User: The target is a ketosteroid isomerase-like protein from Nonomuraea fuscirosea: MSDDEVRHLFQTVDTFDPDAFAKLLAEDVTMVFGNAEPMVGREAVADGLRAFYATIGGLRHRIVRHWRVGADSIAETEVTYRRLDGKDVSAAAVTIWRTRDDGLISDYRIFIDLAPLYATT

The starting nanobody, numbered sequentially along its chain, is: QVQLVESGGGLVQAGGSLTLSCVASGRTFSIVLFGWFRQAPGKEREFVAAIIVITDITNYADSVKGRFTISRDDAKNTVYLQMNSLKPEETAVYYCAAMEISPYGLAGFIAVYWGQGTQVTVSS

Computed backbone of the complex, before any changes:
Amino acid sequence: MSDDEVRHLFQTVDTFDPDAFAKLLAEDVTMVFGNAEPMVGREAVADGLRAFYATIGGLRHRIVRHWRVGADSIAETEVTYRRLDGKDVSAAAVTIWRTRDDGLISDYRIFIDLAPLYATT
Amino acid sequence: QVQLVESGGGLVQAGGSLTLSCVASGRTFSIVLFGWFRQAPGKEREFVAAIIVITDITNYADSVKGRFTISRDDAKNTVYLQMNSLKPEETAVYYCAAMEISPYGLAGFIAVYWGQGTQVTVSS
């Protein structure tokens, strides 16, 4: 995936619109946050993102670096979340995704520590 | 695992009120958010209201602000949605959701659990 394609992915995520993100996904996509059970299917991923986005006011990614290995893409990012209390929290994240020949994402994995997002202070 | 069971749906006239309940069971200690979502036939599931467990900060869809109130009873592991001044376009299946974050490991996780839904029908 080119620099422009990686940039487009995170620009789409940064729109804070689960349905816009879902359009990048294969119908039978698998999405995993760390050790969680997979969300399977485009609709399930969109619904899961709606639930997560209900806990925050917005997000923005900064791409640090990225790699491609065959059909797999890997991006290191810094993601900044706006908390519902108005504070911003940043975390390092790694996203790994697999792209089919038709350009749709069939597997999407996120590795991130979200504990600061829900801290009381 | 977390299980969610909604109740309190039914038929109500426009302008009326309903209270929805959601009882959570199982491993609930890691739940960070409870929420309500709704889905009308042929439409995508949409956000209605949420409450952050630790802070009790609430969030509402613009369309329901001032009319709907989310609350919880921690002793009963129950989340409520008080719906006032209901409109016919709010006819939908209402789903309870819970979001869990693991407290262990360098790479935490997010798991989302959904209830089976309860039908709300608002007659004009």

Reply: Every structure and outcome here is predicted rather than measured.

User: I'm tempted to drop the binder mutation phenylalanine 109 to valine. Would I miss a better binder?

Reply: No, predicted binding is about the same. In the binder's CDR3 loop, Phe109 lies against target Gly34, Asn35 and Ala36. Valine keeps the latter two, suggesting that reaching Gly34 matters little. The starting design remains the baseline.

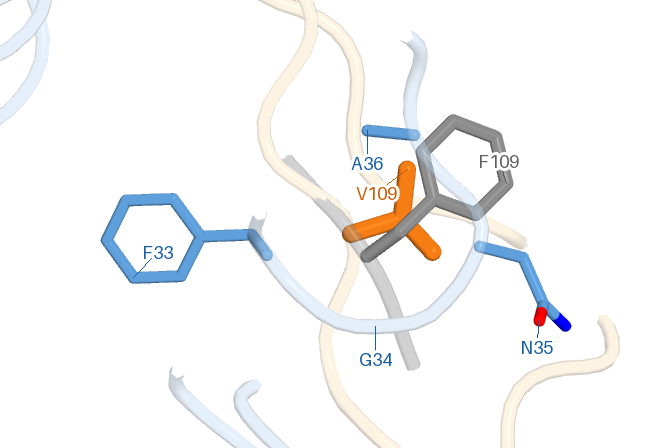
Phenylalanine 109 to valine, with the old side chain gray, the new one orange, and target Gly34, Asn35 and Ala36 blue. Here and below, any dashes link polar atoms that lie close in one sampled model; only those that persist from model to model count as bonds in the text.

User: Tell me whether valine 112 to glycine affects binding.

Reply: It seems to: predicted binding weakens greatly. Val112 rests on Ala51 in a target helix, and with glycine the binder cannot be placed reliably. Removing the side chain may leave a gap and loosen the backbone.

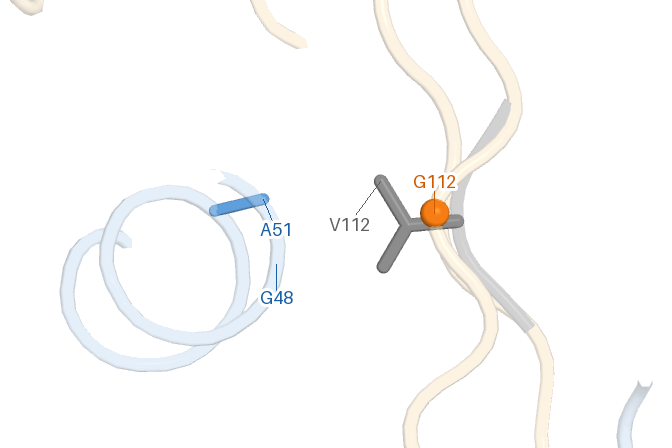
Valine 112 to glycine, beside target Gly48 and Ala51.

User: Is the effect of isoleucine 110 to methionine on affinity positive, negative, or null?

Reply: Positive, as predicted. Both side chains meet the target's hydrophobic Phe33, Phe52 and Leu114. Since the partners are unchanged, flexible, unbranched methionine may simply fit among them more comfortably. Met110 joins the baseline.

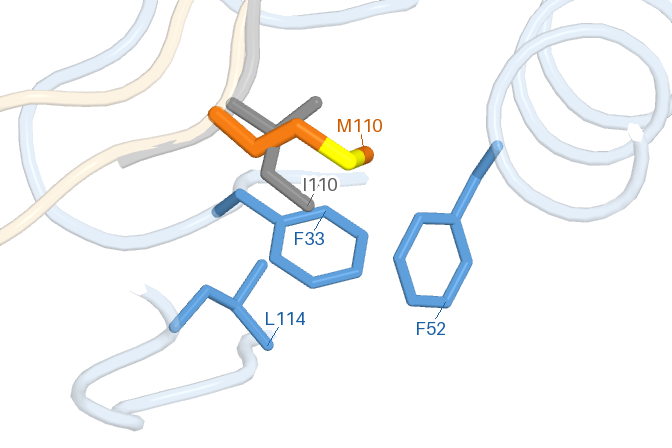
Isoleucine 110 to methionine, among target Phe33, Phe52 and Leu114.

User: Does phenylalanine 109 to isoleucine, with valine 112 to tryptophan, weaken or strengthen the grip?

Reply: It greatly weakens the modelled grip. The baseline residues touch target Asn35 and Ala36, and Ala51, respectively, but the variant has no dependable placement. Tryptophan may be too bulky beside the helix, though this step doesn't separate the mutations.

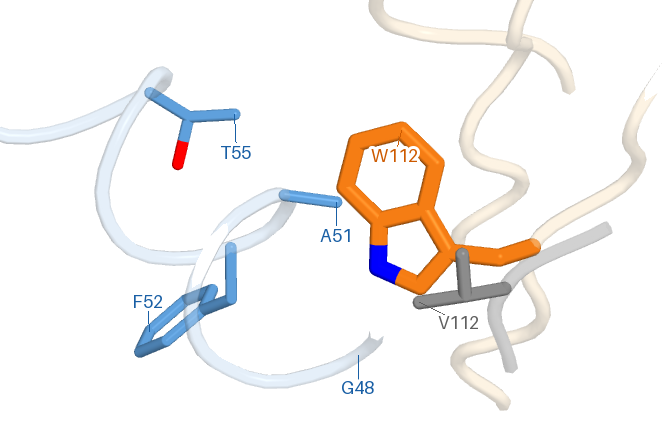
Valine 112 to tryptophan, near target Gly48, Ala51, Phe52 and Thr55.

User: Would dropping phenylalanine 109 to arginine mean missing a better binder?

Reply: No, drop it; predicted binding declines. Arginine stays against target Asn35 but loses Ala36. Given that valine is tolerated, this loop seems to prefer a nonpolar neighbour to a long, charged one.

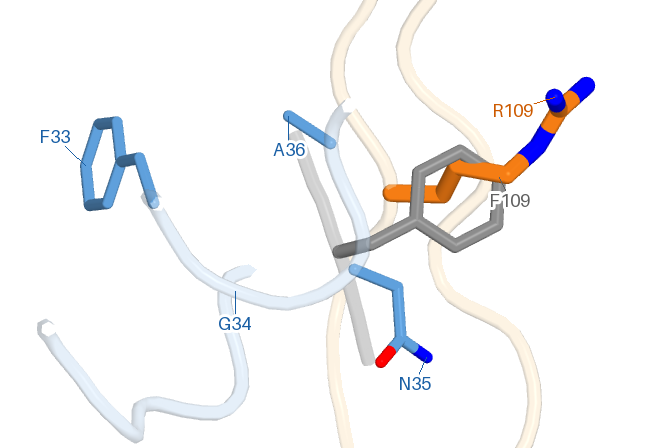
Phenylalanine 109 to arginine, beside target Asn35 and Ala36.

User: Tell me whether valine 32 to phenylalanine changes binding.

Reply: It seems to: modelled binding weakens. Val32, in CDR1, touches target Tyr118, and phenylalanine also reaches Thr55. However, binder Ile52, Met99 and Ile101 lose target Thr55, Tyr118 and Leu114, respectively. The ring may win its space by displacing its neighbours.

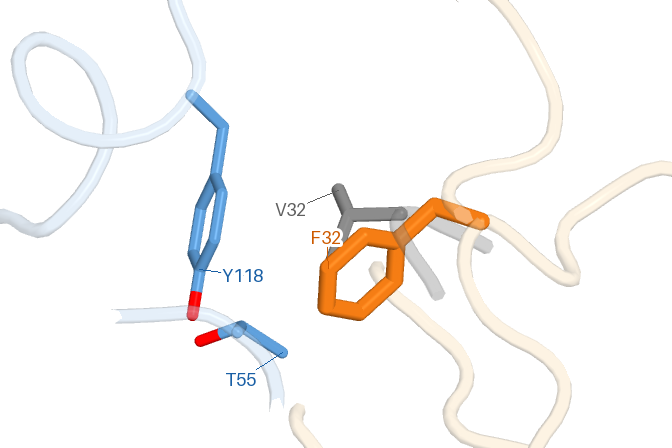
Valine 32 to phenylalanine, with target Thr55 and Tyr118.

User: Is the effect of isoleucine 54 to leucine positive, negative, or null?

Reply: Null, by prediction. Ile54, in CDR2, leans on target Thr120, while leucine only grazes Tyr118 and Thr120. Close packing there appears to contribute little. The baseline keeps isoleucine.

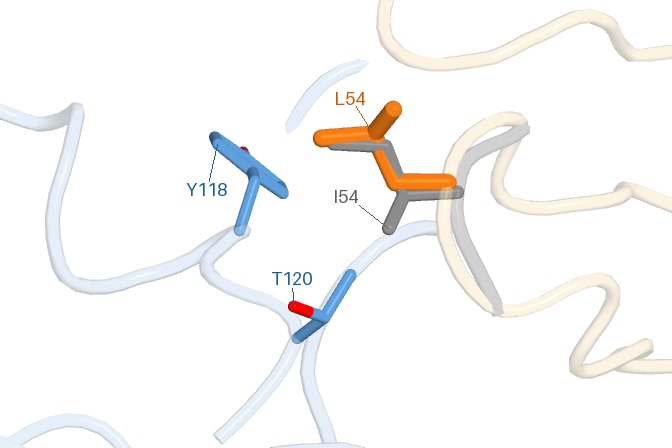
Isoleucine 54 to leucine, near target Tyr118 and Thr120.

User: Do isoleucine 54 to tyrosine and isoleucine 101 to methionine together loosen or tighten the grip?

Reply: They are predicted to loosen it. Tyrosine only skims target Thr120, where isoleucine sits closely, while methionine in CDR3 retains target Leu114 and Tyr118. Leucine 54 gives up similar packing without cost, so the contacts don't explain the decline or single out either mutation.

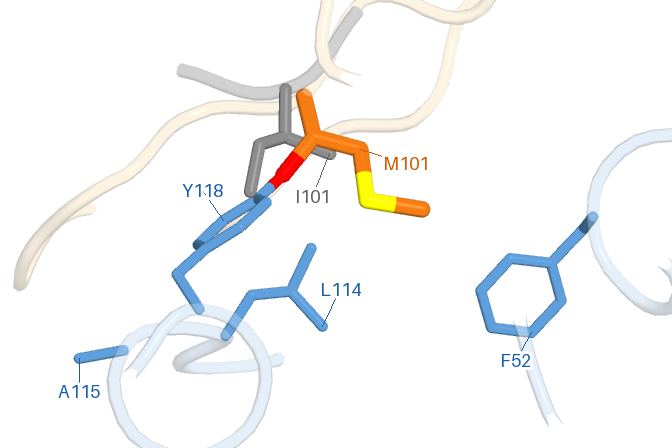
Isoleucine 101 to methionine, with target Leu114, Ala115 and Tyr118.

User: I'm tempted to skip methionine 99 to valine plus isoleucine 101 to valine. Would I miss an improvement?

Reply: Yes, keep them; predicted binding is better. In CDR3, position 99 trades target Phe52 and Tyr118 for Ala51 while keeping Thr55, and position 101 retains Leu114 and Tyr118. Binder Val112 gains target Gly48 and binder Trp114 gains Ala51, although binder Asn59 loses its hydrogen bond to the target's Ala54 backbone. The smaller pair may let the binder settle closer against the helix. Both enter the baseline.

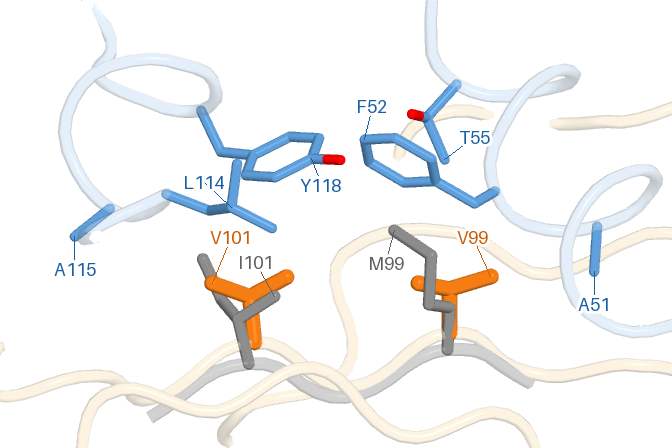
Methionine 99 to valine and isoleucine 101 to valine, with target Ala51, Phe52, Thr55, Leu114 and Tyr118.

User: Tell me whether valine 32 to tyrosine, with alanine 107 to threonine, affects binding.

Reply: It seems to: computed binding weakens. Tyr32 adds target Thr55 to Tyr118. Thr107, in CDR3, keeps a backbone hydrogen bond to target Asn35 and adds contact with Asp113. Yet binder Ile52, Ile54 and Val101 lose target Thr55, Thr120 and Leu114, respectively. This resembles the disruption with phenylalanine 32, though threonine may share the blame.

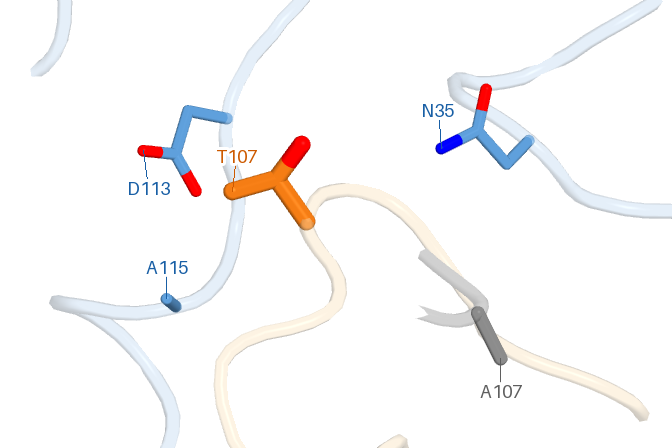
Alanine 107 to threonine, near target Asn35 and Asp113, with the old binder laid onto the new pose.

User: Is alanine 107 to serine plus methionine 110 to phenylalanine positive, negative, or null for affinity?

Reply: Negative, in the prediction. Serine loses the backbone hydrogen bond to target Asn35 and only brushes that residue. Phenylalanine still meets target Phe33, Phe52 and Leu114. The lost bond, the rigid ring, or both could be responsible.

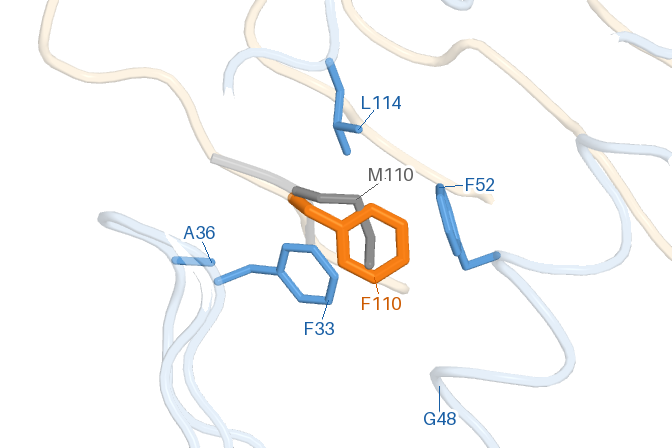
Methionine 110 to phenylalanine, among target Phe33, Phe52 and Leu114.

User: Does asparagine 59 to methionine weaken or strengthen the hold?

Reply: It sharply weakens the predicted hold. Asn59, in CDR2, lies against target Leu84, and the variant yields no trustworthy binding arrangement. Its hydrogen bond is already absent from the baseline, so the contacts leave this large loss unexplained.

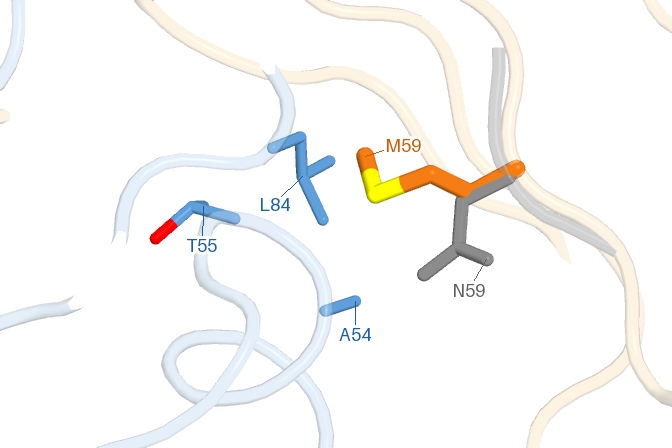
Asparagine 59 to methionine, laid onto the earlier design's pose, near target Ala54, Thr55 and Leu84.

User: If I leave out methionine 110 to tryptophan, do I miss a better binder?

Reply: No, drop it; expected binding falls steeply. Tryptophan keeps target Phe33, Phe52 and Leu114 and adds Met39, Gly48 and Leu49. More contacts need not mean a better fit, and the large ring probably overfills this hydrophobic pocket.

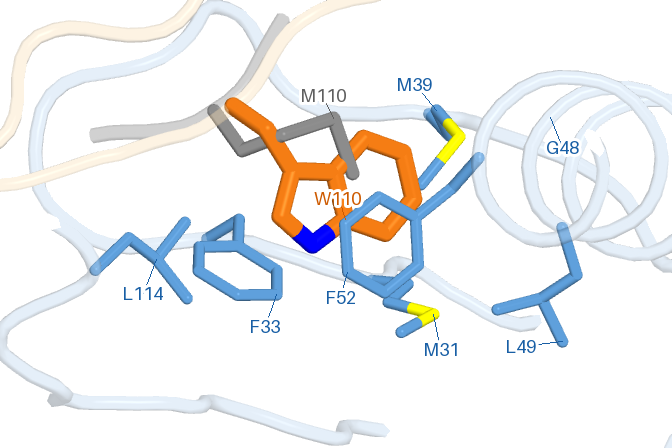
Methionine 110 to tryptophan, among target Phe33, Met39, Gly48, Leu49, Phe52 and Leu114.

User: Tell me whether isoleucine 52 to leucine, with glycine 108 to proline, makes a difference.

Reply: It seems to: predicted binding improves. Leucine, in CDR2, retains target Thr55 and Leu84. In CDR3, Gly108 only brushes the target, whereas proline rests on target Asp113 and forms a hydrogen bond between its own backbone and that of Asn35. Proline may stiffen the loop in a suitable shape, but leucine could also contribute. Both join the baseline.

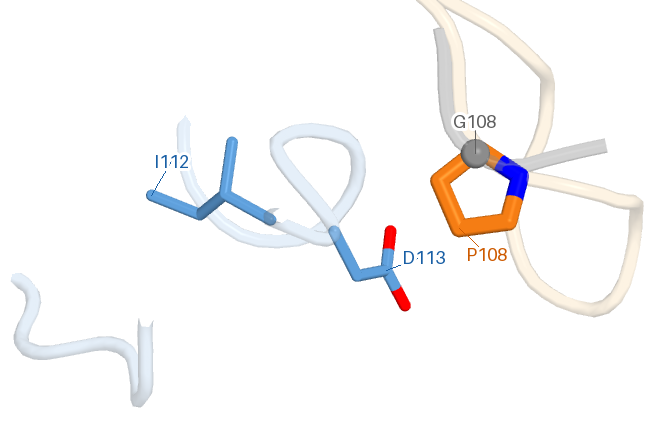
Glycine 108 to proline, beside target Ile112 and Asp113.

User: Is the effect of phenylalanine 109 to arginine plus valine 112 to isoleucine positive, negative, or null?

Reply: Strongly negative, as modelled. Isoleucine preserves valine's contacts with target Gly48 and Ala51. Arginine gives up the packing against target Asn35 and Ala36, only grazing Asn35 and Glu37. Binder Leu52 and Val101 also lose target Thr55 and Leu114. This step alone cannot divide the blame.

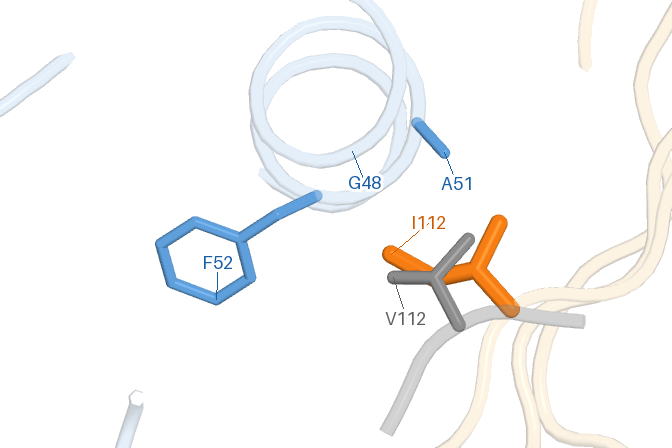
Valine 112 to isoleucine, with target Gly48, Ala51 and Phe52.

User: Does phenylalanine 109 to arginine alone weaken or strengthen this baseline's grip?

Reply: It greatly weakens the predicted grip, so arginine is enough to cause such a loss. It again hardly reaches target Asn35 and Glu37, with no salt bridge. Binder Pro108 loses its backbone bond to target Asn35 and its contact with Asp113, and binder Val101 loses Leu114, suggesting that arginine unsettles the surrounding loop.

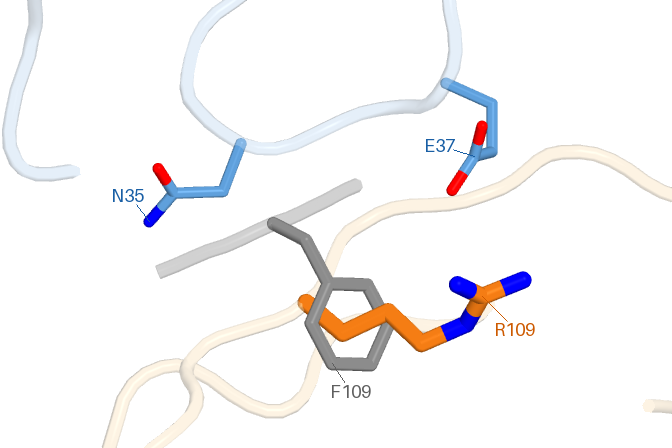
Phenylalanine 109 to arginine, near target Asn35 and Glu37, with the old binder laid onto the new pose.

User: I'm tempted to drop valine 112 to leucine. Would that cost me a better binder?

Reply: No, drop it; predicted binding declines sharply. Valine fits against target Gly48 and Ala51, while leucine leaves the binder without a reliable position. Those small residues let the helix approach closely, perhaps leaving no room for leucine's longer reach.

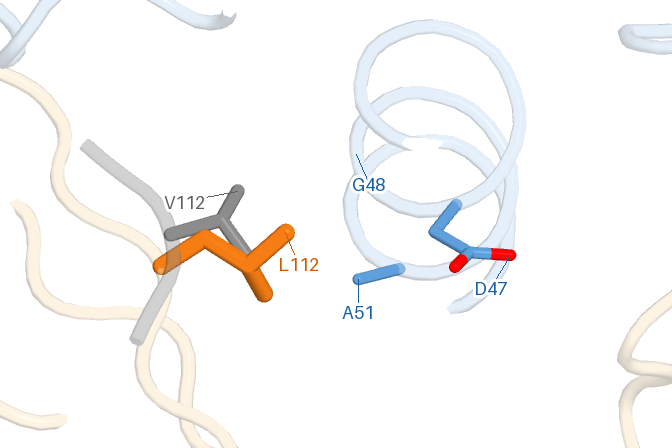
Valine 112 to leucine, beside target Asp47, Gly48 and Ala51.

User: Tell me whether tyrosine 104 to aspartate affects binding.

Reply: It seems to: computed binding improves. Tyr104, in CDR3, lies on target Ala115 and Pro116, while aspartate only skims Asp113 and Ala115. Binder Pro108 gains a further backbone hydrogen bond to target Asn35. Aspartate's own contacts don't explain the gain, but removing the ring may let the loop seat better. Asp104 enters the baseline.

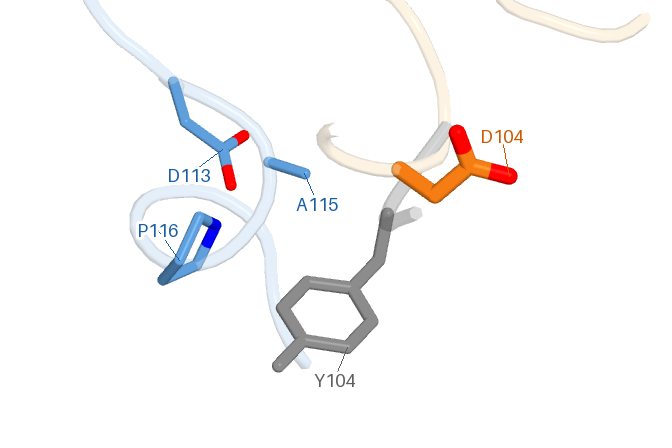
Tyrosine 104 to aspartate, near target Asp113, Ala115 and Pro116.

User: Which design is best overall?

Reply: The best predicted design is: QVQLVESGGGLVQAGGSLTLSCVASGRTFSIVLFGWFRQAPGKEREFVAAILVITDITNYADSVKGRFTISRDDAKNTVYLQMNSLKPEETAVYYCAAVEVSPDGLAPFMAVYWGQGTQVTVSS

It carries isoleucine 52 to leucine, methionine 99 to valine, isoleucine 101 to valine, tyrosine 104 to aspartate, glycine 108 to proline and isoleucine 110 to methionine. It is predicted to bind far better than the start, with a confidently modelled interface.

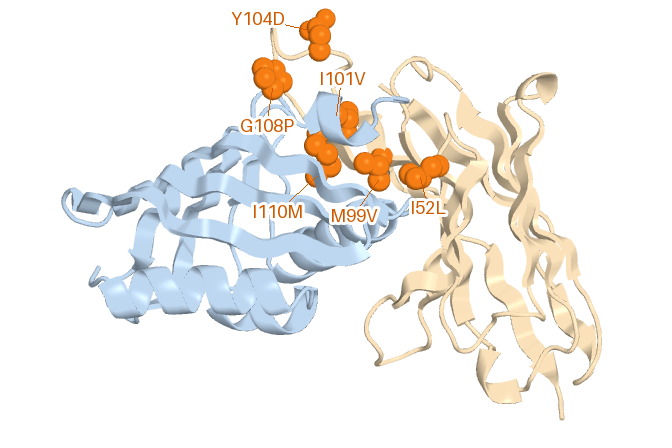
The final complex, with the target pale blue, the binder pale orange and the mutated side chains as orange spheres.

User: What does this target want from a binder?

Reply: The predictions favor a CDR3 with closely sized nonpolar side chains. Flexible Met110 suits the target's Phe33, Phe52 and Leu114 pocket, and compact Val112 suits its helix at Gly48 and Ala51. Position 109 takes phenylalanine against target Asn35 and Ala36, with valine tolerated in the starting design. Binder Val99 with Val101, and Leu52 with Pro108, are favored as pairs, as is aspartate over tyrosine at 104. Backbone hydrogen bonds to target Asn35 accompany the later gains.

The framework supplies salt bridges from binder Glu44 and Arg45 to target Arg50 and Asp47, plus aromatic packing along that helix, though no step tests these.

The predictions argue against arginine at binder position 109, tryptophan at 110, glycine or leucine at 112, methionine at 59, and probably aromatic rings at 32. They favor a side chain that fits without displacing its neighbours over one that merely touches more of the target.